# Reading an interface: a small helical binder on a cyclophilin-like domain

## The starting pose

The target was a cyclophilin-like domain-containing protein from the Terrabacteria group, possibly one domain of a longer chain. The binder was a 71-residue minibinder.

Target sequence: MEDNSSEAENSETQMNVQVGGSEFTATLEENAAADALVEMMEQGPVTIRMSDYSGFEKVGPLGTSLPASNQQITTQSGDIVLYQNDQIVMFYGPNSWSYILLGHIDDLAGWEEALGRGDVTVTFSLNT

Starting binder sequence: SAEEKLKLMEFQLKYAKRAGSSKGIIKKLTSLIDEFKASSDPKELEELAEEQNKIFNKNADKKRKKLLKNQ

A model of the two together, with the target as the first chain:
Amino acid sequence: MEDNSSEAENSETQMNVQVGGSEFTATLEENAAADALVEMMEQGPVTIRMSDYSGFEKVGPLGTSLPASNQQITTQSGDIVLYQNDQIVMFYGPNSWSYILLGHIDDLAGWEEALGRGDVTVTFSLNT
Amino acid sequence: SAEEKLKLMEFQLKYAKRAGSSKGIIKKLTSLIDEFKASSDPKELEELAEEQNKIFNKNADKKRKKLLKNQ
């Protein structure tokens, strides 16, 4: 059973997203890929070196493949998706492509500024 | 809406330029936007936005794969 009962009972799972010295909270989707990401975070924080080549997203390898059925979605700033089963993508501008939505940053104040223009190291962890 | 589609197409062109995409890619995306602005046919507008989206995202996918291969 869970020590954090509100997370399990509400089917809403939140995660902390740390970008450099800034922290954000994201609400996770209810799907198999998001559930698998939660299982990874239960074993410890997940740290990904993320690259930026175009100024609207950060992309980095998850290090494992998750089961997912991709669908074409139009993303917005703050969306976090799984791409091709093994890549995490975080958006700070819109796109439309084949992804699985993992979650969304709850409050975008400072989001683009925290991400910046280059590579960033991002840590995903469960809130307690 | 056509306005929302055009905004996305404009962002995609901006992103492609920042990414250092080839002149051929930039020229094609620019041409599709120009055609979009000149059209009033909803079906043509949808087709132009879809073609732009495919060109942009296929180019982006190649760049993502290159970055991840070099990690």

Everything said here about structure and binding was computed; none of it was measured.

The starting design laid two of its helices, helix 1 and helix 3, across a site built from strands and two loops of the target. One loop carried Y53, S54, G55 and F56; the other carried G93 and P94, with N95, S96 and W97 just beyond. From helix 1, binder L8, F11 and Y15 leaned on target P94, Y15 also reached target F56, and R18 and A19 sat by Y53 and S54. From helix 3, binder F56 met target F56 ring to ring, while binder N53 and N57 hydrogen-bonded around N95 and S96. Further along, binder R64 formed a salt bridge with target E57, and L68 covered a greasy patch near P61.

Each variant below was built on the incumbent, the best design so far.

## Helix 1 at P94, helix 3 at Y53

The first variant carried one replacement, F11A, in helix 1. Engineered into the starting design, it was predicted to tighten binding to the target. F11 had rested on target P94; the alanine touched nothing consistently. Meanwhile the neighbouring binder Q12 gained a hydrogen bond to target N95, and Q71 lost one to S51. Perhaps the smaller side chain gave Q12 room to engage. F11A was carried forward.

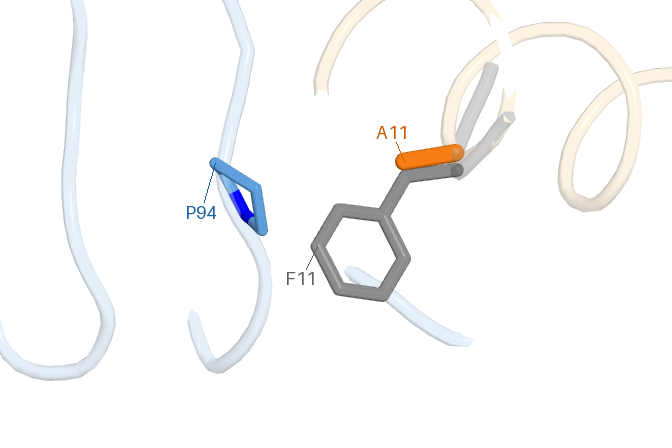
Close-up of F11A, with the old side chain in gray, the new one in orange and target residue P94 in blue. Only one of the repeated predictions is pictured each time, with dashes for its possible hydrogen bonds; some don't hold up in repeat predictions, and the text doesn't count them.

Next came A60F, in the middle of helix 3. Under this replacement, binding to the target was predicted to be far worse. A60 had been a small contact against target Y53. Phenylalanine still met Y53 and added E57, but binder K63 lost its contact with Y53 and L68 lost Q87, even as R64 gained a hydrogen bond to Q87. A likely reason is bulk: the large ring may have crowded its neighbours. The incumbent stayed as it was.

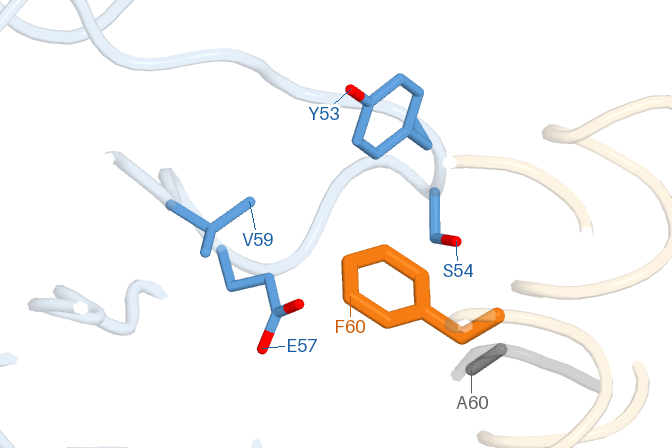
Close-up of A60F, with target residues Y53, S54, E57 and V59.

The third variant returned to helix 1 with Y15L. This replacement was predicted to compromise affinity for the target severely. Y15 had lain against target F56 and P94, and its side chain had hydrogen-bonded to the backbone of P94. Leucine is greasy but has neither an aromatic ring nor a polar group, so it could not have replaced that hydrogen bond, which probably contributed to the loss. The model gave no dependable placement for the variant, so its new contacts cannot be read. Y15 was kept.

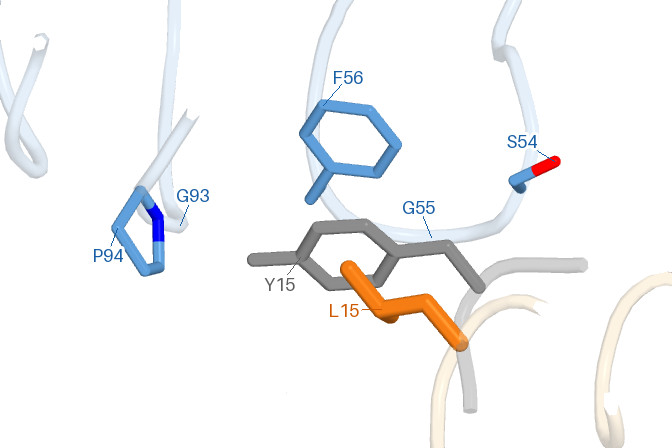
Close-up of Y15L, with target residues S54, G55, F56, G93 and P94.

## The F56 contact and the outer face of helix 1

A triple variant followed: S21D in a loop, with F56Y and K63M in helix 3. Engineered together into the incumbent, these replacements were predicted to tighten binding to the target. Tyrosine at binder position 56 kept the aromatic contact with target F56, and M63 stayed against target Y53, as K63 had. D21 came only marginally near Y53, where S21 had touched nothing. Elsewhere, binder R18 gained a hydrogen bond to the backbone of S54, and Q71 gained two, to S51 and to the backbone of R49. Keeping the ring at 56 and trading a charge for a greasy chain at 63 both look compatible with this surface, but the three changes were never separated. All three joined the incumbent.

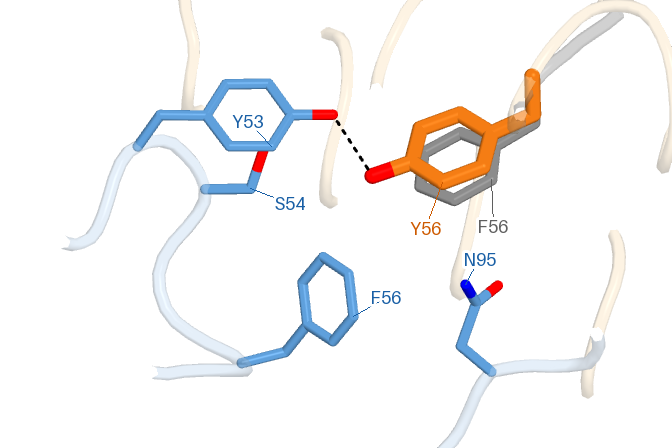
Close-up of F56Y, with target residues Y53, S54, F56 and N95.

K5I changed a helix 1 residue. Under this replacement, binding to the target was predicted to be essentially unaffected. Neither lysine nor isoleucine had a steady partner on the target, which fits the flat result. The one recorded shift was distant: binder L68 lost its contact with target G60. With no gain to justify it, K5I was not carried forward.

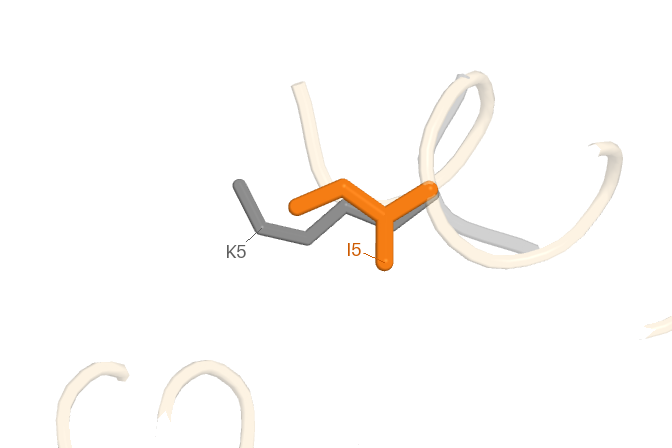
Close-up of K5I, with no target residue close enough to be drawn.

## The charged pocket at E57

The next variant combined A19F in helix 1 with R64F and K65H in helix 3. Together, the replacements were predicted to compromise affinity for the target. R64 had paired with the acidic E57, lain along V59 and Y83, and hydrogen-bonded to Y83. Phenylalanine still touched Y53, E57, V59 and Y83, but it carries no charge, so the salt bridge was gone; that is a plausible part of the cost. F19 kept Y53 but lost A19's contact with S54, and H65 remained peripheral, near Q84 and Q87. The blame cannot be divided among the three, and none was kept.

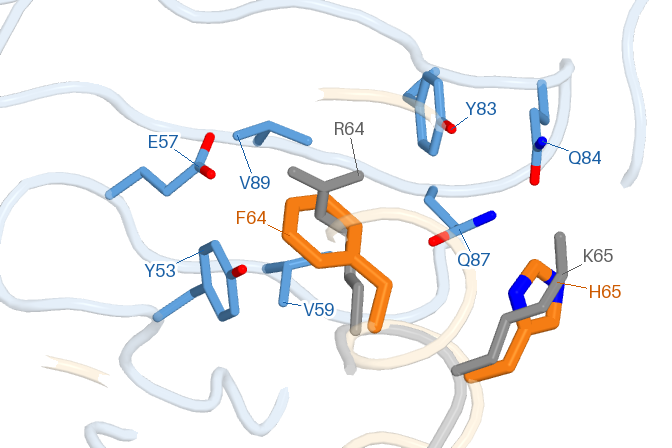
Close-up of R64F and K65H, with target residues Y53, E57, V59, Y83, Q84, Q87 and V89.

K14A then replaced another helix 1 lysine. Engineered into the incumbent, it was predicted to preserve binding to the target, with no meaningful change. Position 14 had no steady target contact before or after, so losing its charge would be expected to matter little. Small rearrangements appeared nearby: the backbone of binder Y15 gained a hydrogen bond to S54, while R18 lost its own to the backbone of G55. The lysine stayed.

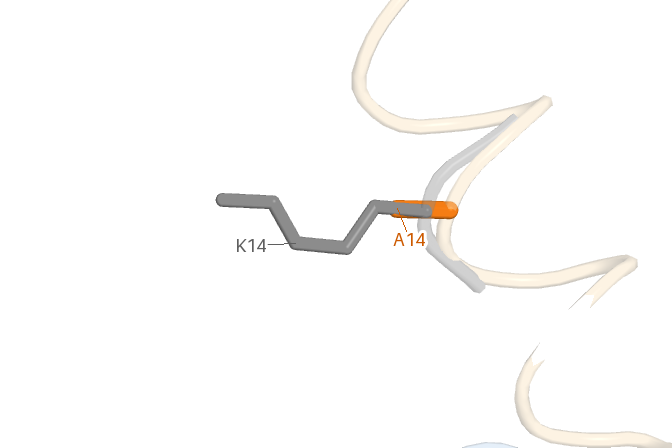
Close-up of K14A, with no target residue close enough to be drawn.

## From N95 to R49

Another triple variant spanned the interface: Q12Y in helix 1, A60V in helix 3 and Q71H in the loop near the end of the chain. Under these replacements, binding to the target was predicted to be better. Q12 had hydrogen-bonded to N95; Y12 lay against N95 and hydrogen-bonded to the backbone of S96. V60 reached target F56, where A60 had only grazed Y53. H71 kept the hydrogen bond to the backbone of R49 and added contacts with R49 and P61, though it gave up the one to S51. Binder D61 also gained a hydrogen bond and contact with W97. The larger side chains at 12 and 60 may have covered more of the target, but the credit belongs to the set. All three became part of the incumbent.

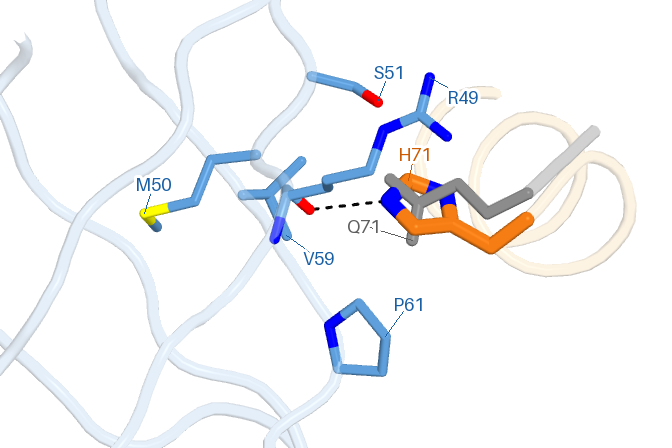
Close-up of Q71H, with target residues R49, M50, S51, V59 and P61.

R18S tested the G55 side of helix 1. This replacement was predicted to spare affinity for the target, leaving it about the same. R18 had touched G55 and hydrogen-bonded to its backbone; the short serine made no steady contact. The lost contacts do not explain why so little changed. The arginine's contribution may simply have been small. R18 remained in the incumbent.

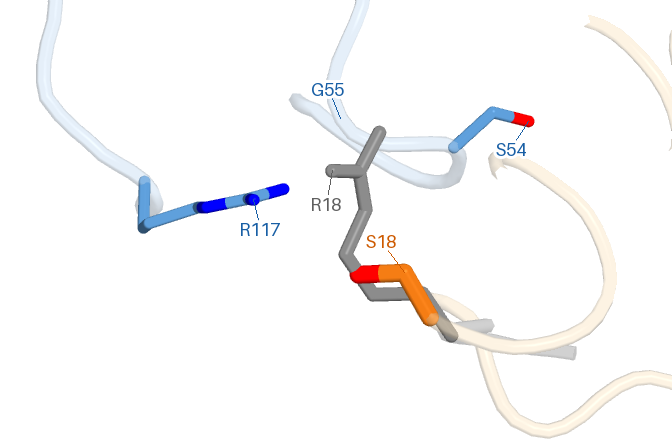
Close-up of R18S, with target residues S54, G55 and R117.

## The aromatic and polar core

The next variant brought Y15L together with K58F and M63Y in helix 3. Engineered into the incumbent, the set was predicted to loosen binding to the target greatly. Before the change, Y15 had met target F56 and hydrogen-bonded to the backbone of P94, K58 had lain against W97, and M63 against Y53. No trustworthy pose emerged afterward, so the fate of those contacts is unknown. Y15L had already been predicted to be very costly alone, and probably was here too; what K58F and M63Y added cannot be told. The incumbent was unchanged.

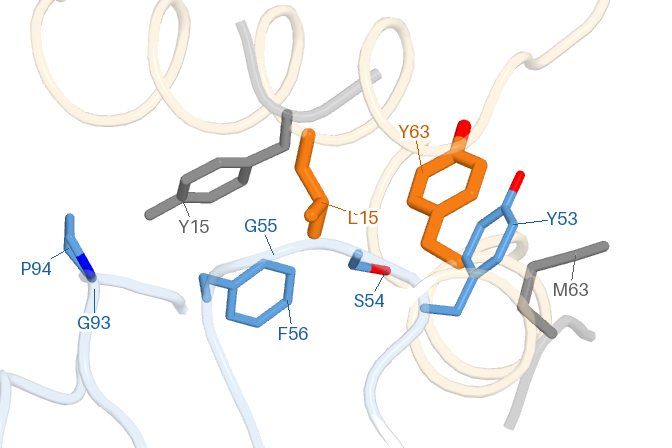
Close-up of Y15L and M63Y laid onto the earlier design's pose, with target residues Y53, S54, G55, F56, G93 and P94.

Three helix 3 residues then became leucine at once: Y56L, N57L and R64L. Under these replacements, binding to the target was predicted to be far worse. Y56 had supplied the ring against target F56. N57 had hydrogen-bonded to N95 and to the backbone of S96 while touching W97. R64 had held its salt bridge with E57 and a hydrogen bond to Y99. Leucine can make none of these polar interactions, which likely hurt, although the model again offered no reliable pose and the three effects were not separated. None was adopted.

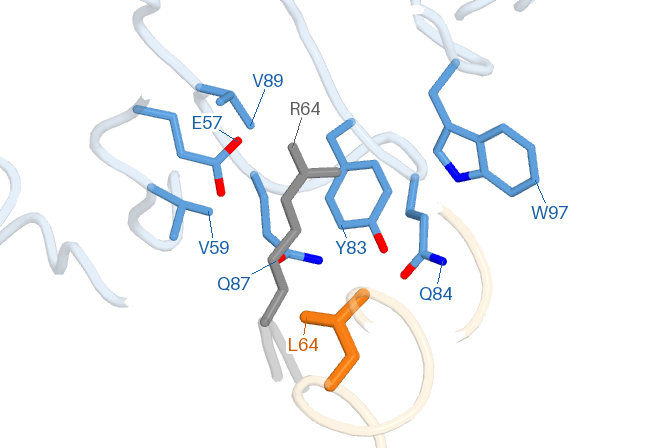
Close-up of R64L laid onto the earlier design's pose, with target residues E57, V59, Y83, Q84, Q87, V89 and W97.

A related variant carried Y15W in helix 1, with Y56K and R64I in helix 3. These replacements were predicted to compromise affinity for the target severely. Tryptophan kept an aromatic ring at 15, but lysine removed the one at 56, and isoleucine could not pair with the charge on E57. Those last two losses are plausible causes, not proven ones, since the pose was unreliable and the changes came together. The incumbent stood.

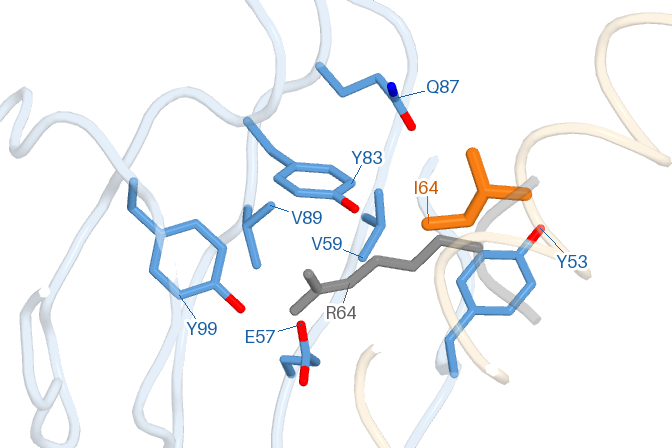
Close-up of R64I, with target residues Y53, E57, V59, Y83, Q87, V89 and Y99.

R18Y, A19S and R64Y were then combined. Engineered into the incumbent, they were predicted to loosen binding to the target by a large margin. Here the contacts could be read. Y18 gained target R117 as a partner, and S19 touched Y53 and S54 but lost A19's backbone hydrogen bond to Y53. Y64 still hydrogen-bonded to E57 yet lost its contacts with Y99, and being neutral it could not restore the salt bridge, a likely contributor. Binder D61 also let go of W97. All three replacements were dropped.

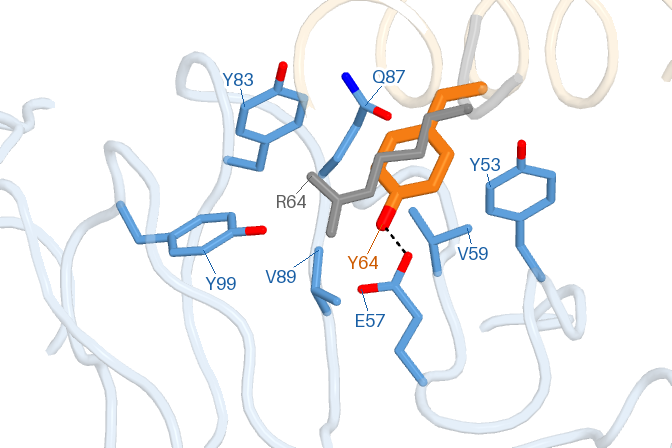
Close-up of R64Y, with target residues Y53, E57, V59, Y83, Q87, V89 and Y99.

## The rim at P94 and W97

L8Q changed the residue that helix 1 rested on P94. Under this replacement, binding to the target was predicted to be worse. Glutamine stayed against P94 and even hydrogen-bonded to its backbone. Still, a polar side chain may suit this greasy contact less well than leucine. Binder D61 also exchanged its W97 contacts for a hydrogen bond to Q84. L8 was retained.

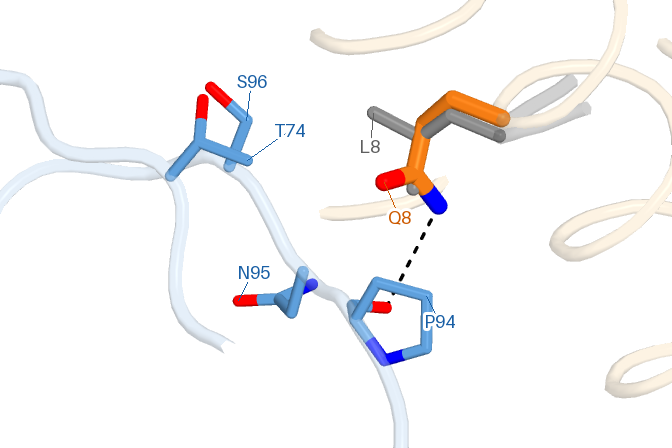
Close-up of L8Q, with target residues T74, P94, N95 and S96.

N57Y tested the helix 3 asparagine by itself. This replacement was predicted to compromise affinity for the target severely. Tyrosine kept the contact with W97 but lost both of N57's hydrogen bonds, to N95 and to the backbone of S96. Their loss is the most direct explanation, although D61 also lost W97. New contacts made by Y15, R18 and A19 did not make up the difference, and N57 was kept.

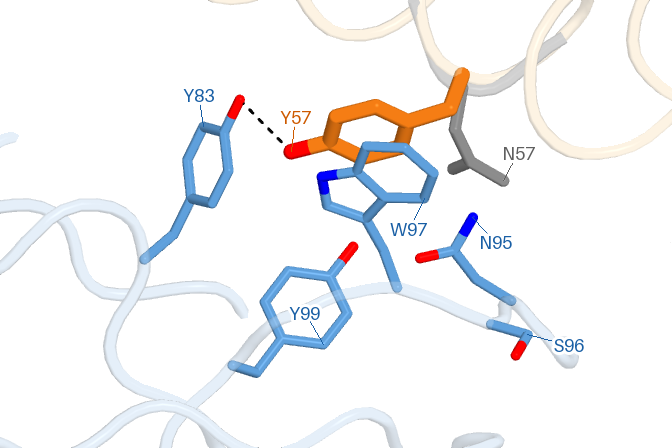
Close-up of N57Y, with target residues Y83, N95, S96, W97 and Y99.

One more triple variant joined A19F in helix 1 to K54V and L67K in helix 3. Engineered into the incumbent, the set was predicted to loosen binding to the target. F19 moved from Y53 to S54 and G55, losing A19's backbone hydrogen bond. V54 sat at the edge of W97 much as K54 had, and K67 left S51 for Y53. The larger side chain at 19 may have disturbed a close fit, but the effects were not isolated. None was carried forward.

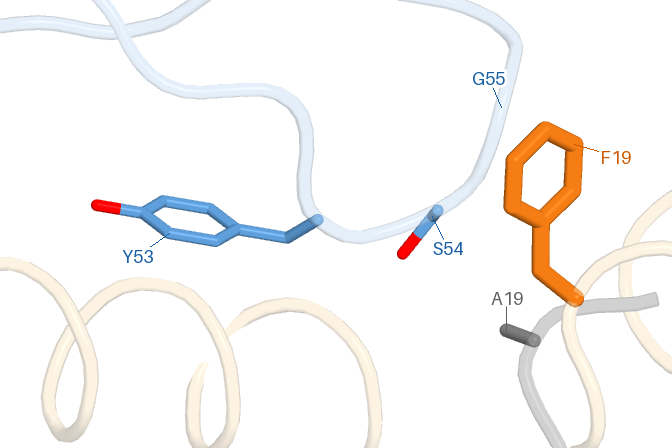
Close-up of A19F, with target residues Y53, S54 and G55.

The overall best was therefore the design carrying F11A, S21D, F56Y, K63M, Q12Y, A60V and Q71H, predicted to bind far better than the starting design.

Final binder sequence: SAEEKLKLMEAYLKYAKRAGDSKGIIKKLTSLIDEFKASSDPKELEELAEEQNKIYNKNVDKMRKKLLKNH

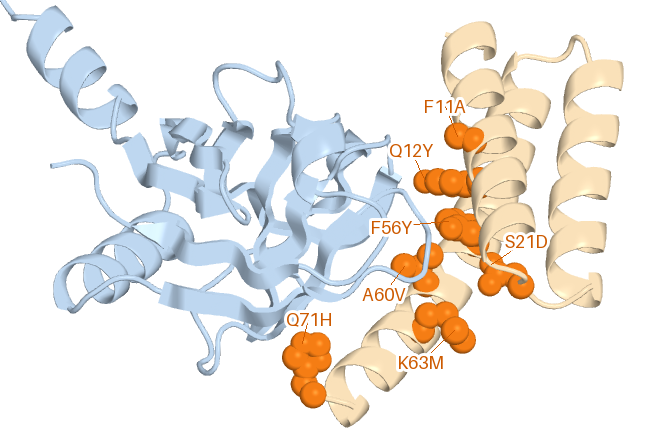
The whole final complex, with the target in pale blue, the binder in pale orange and the side chains that differ from the start as orange spheres.

## What this target wants from a binder

The predictions favored a polar, aromatic and charged core with modest side chains around it. The clearest single-replacement evidence was at three binder positions. Position 15 wanted tyrosine, near target F56 and P94, rather than leucine. Position 57 wanted asparagine, hydrogen-bonded to N95 and S96, rather than tyrosine. Position 60 accepted alanine, and valine within a successful set, but not phenylalanine.

Position 64 appeared to want arginine opposite the acidic E57: phenylalanine, leucine, isoleucine and tyrosine all appeared in losing sets, though never alone. Position 56 seemed to want an aromatic ring against target F56, with the same caution. At P94, leucine was favored over glutamine at position 8, yet alanine was favored over phenylalanine at 11, so more greasy surface was not always better. Position 19 seemed best left as alanine, since phenylalanine and serine appeared only in losing sets.

Tyrosine at 12, aspartate at 21, methionine at 63 and histidine at 71 were favored only as members of sets. Positions 5, 14 and 18 tolerated their single replacements, so they look like poor places to seek large gains. Above all, the predictions advise against trading the core's hydrogen bonds and charge for plain greasy bulk.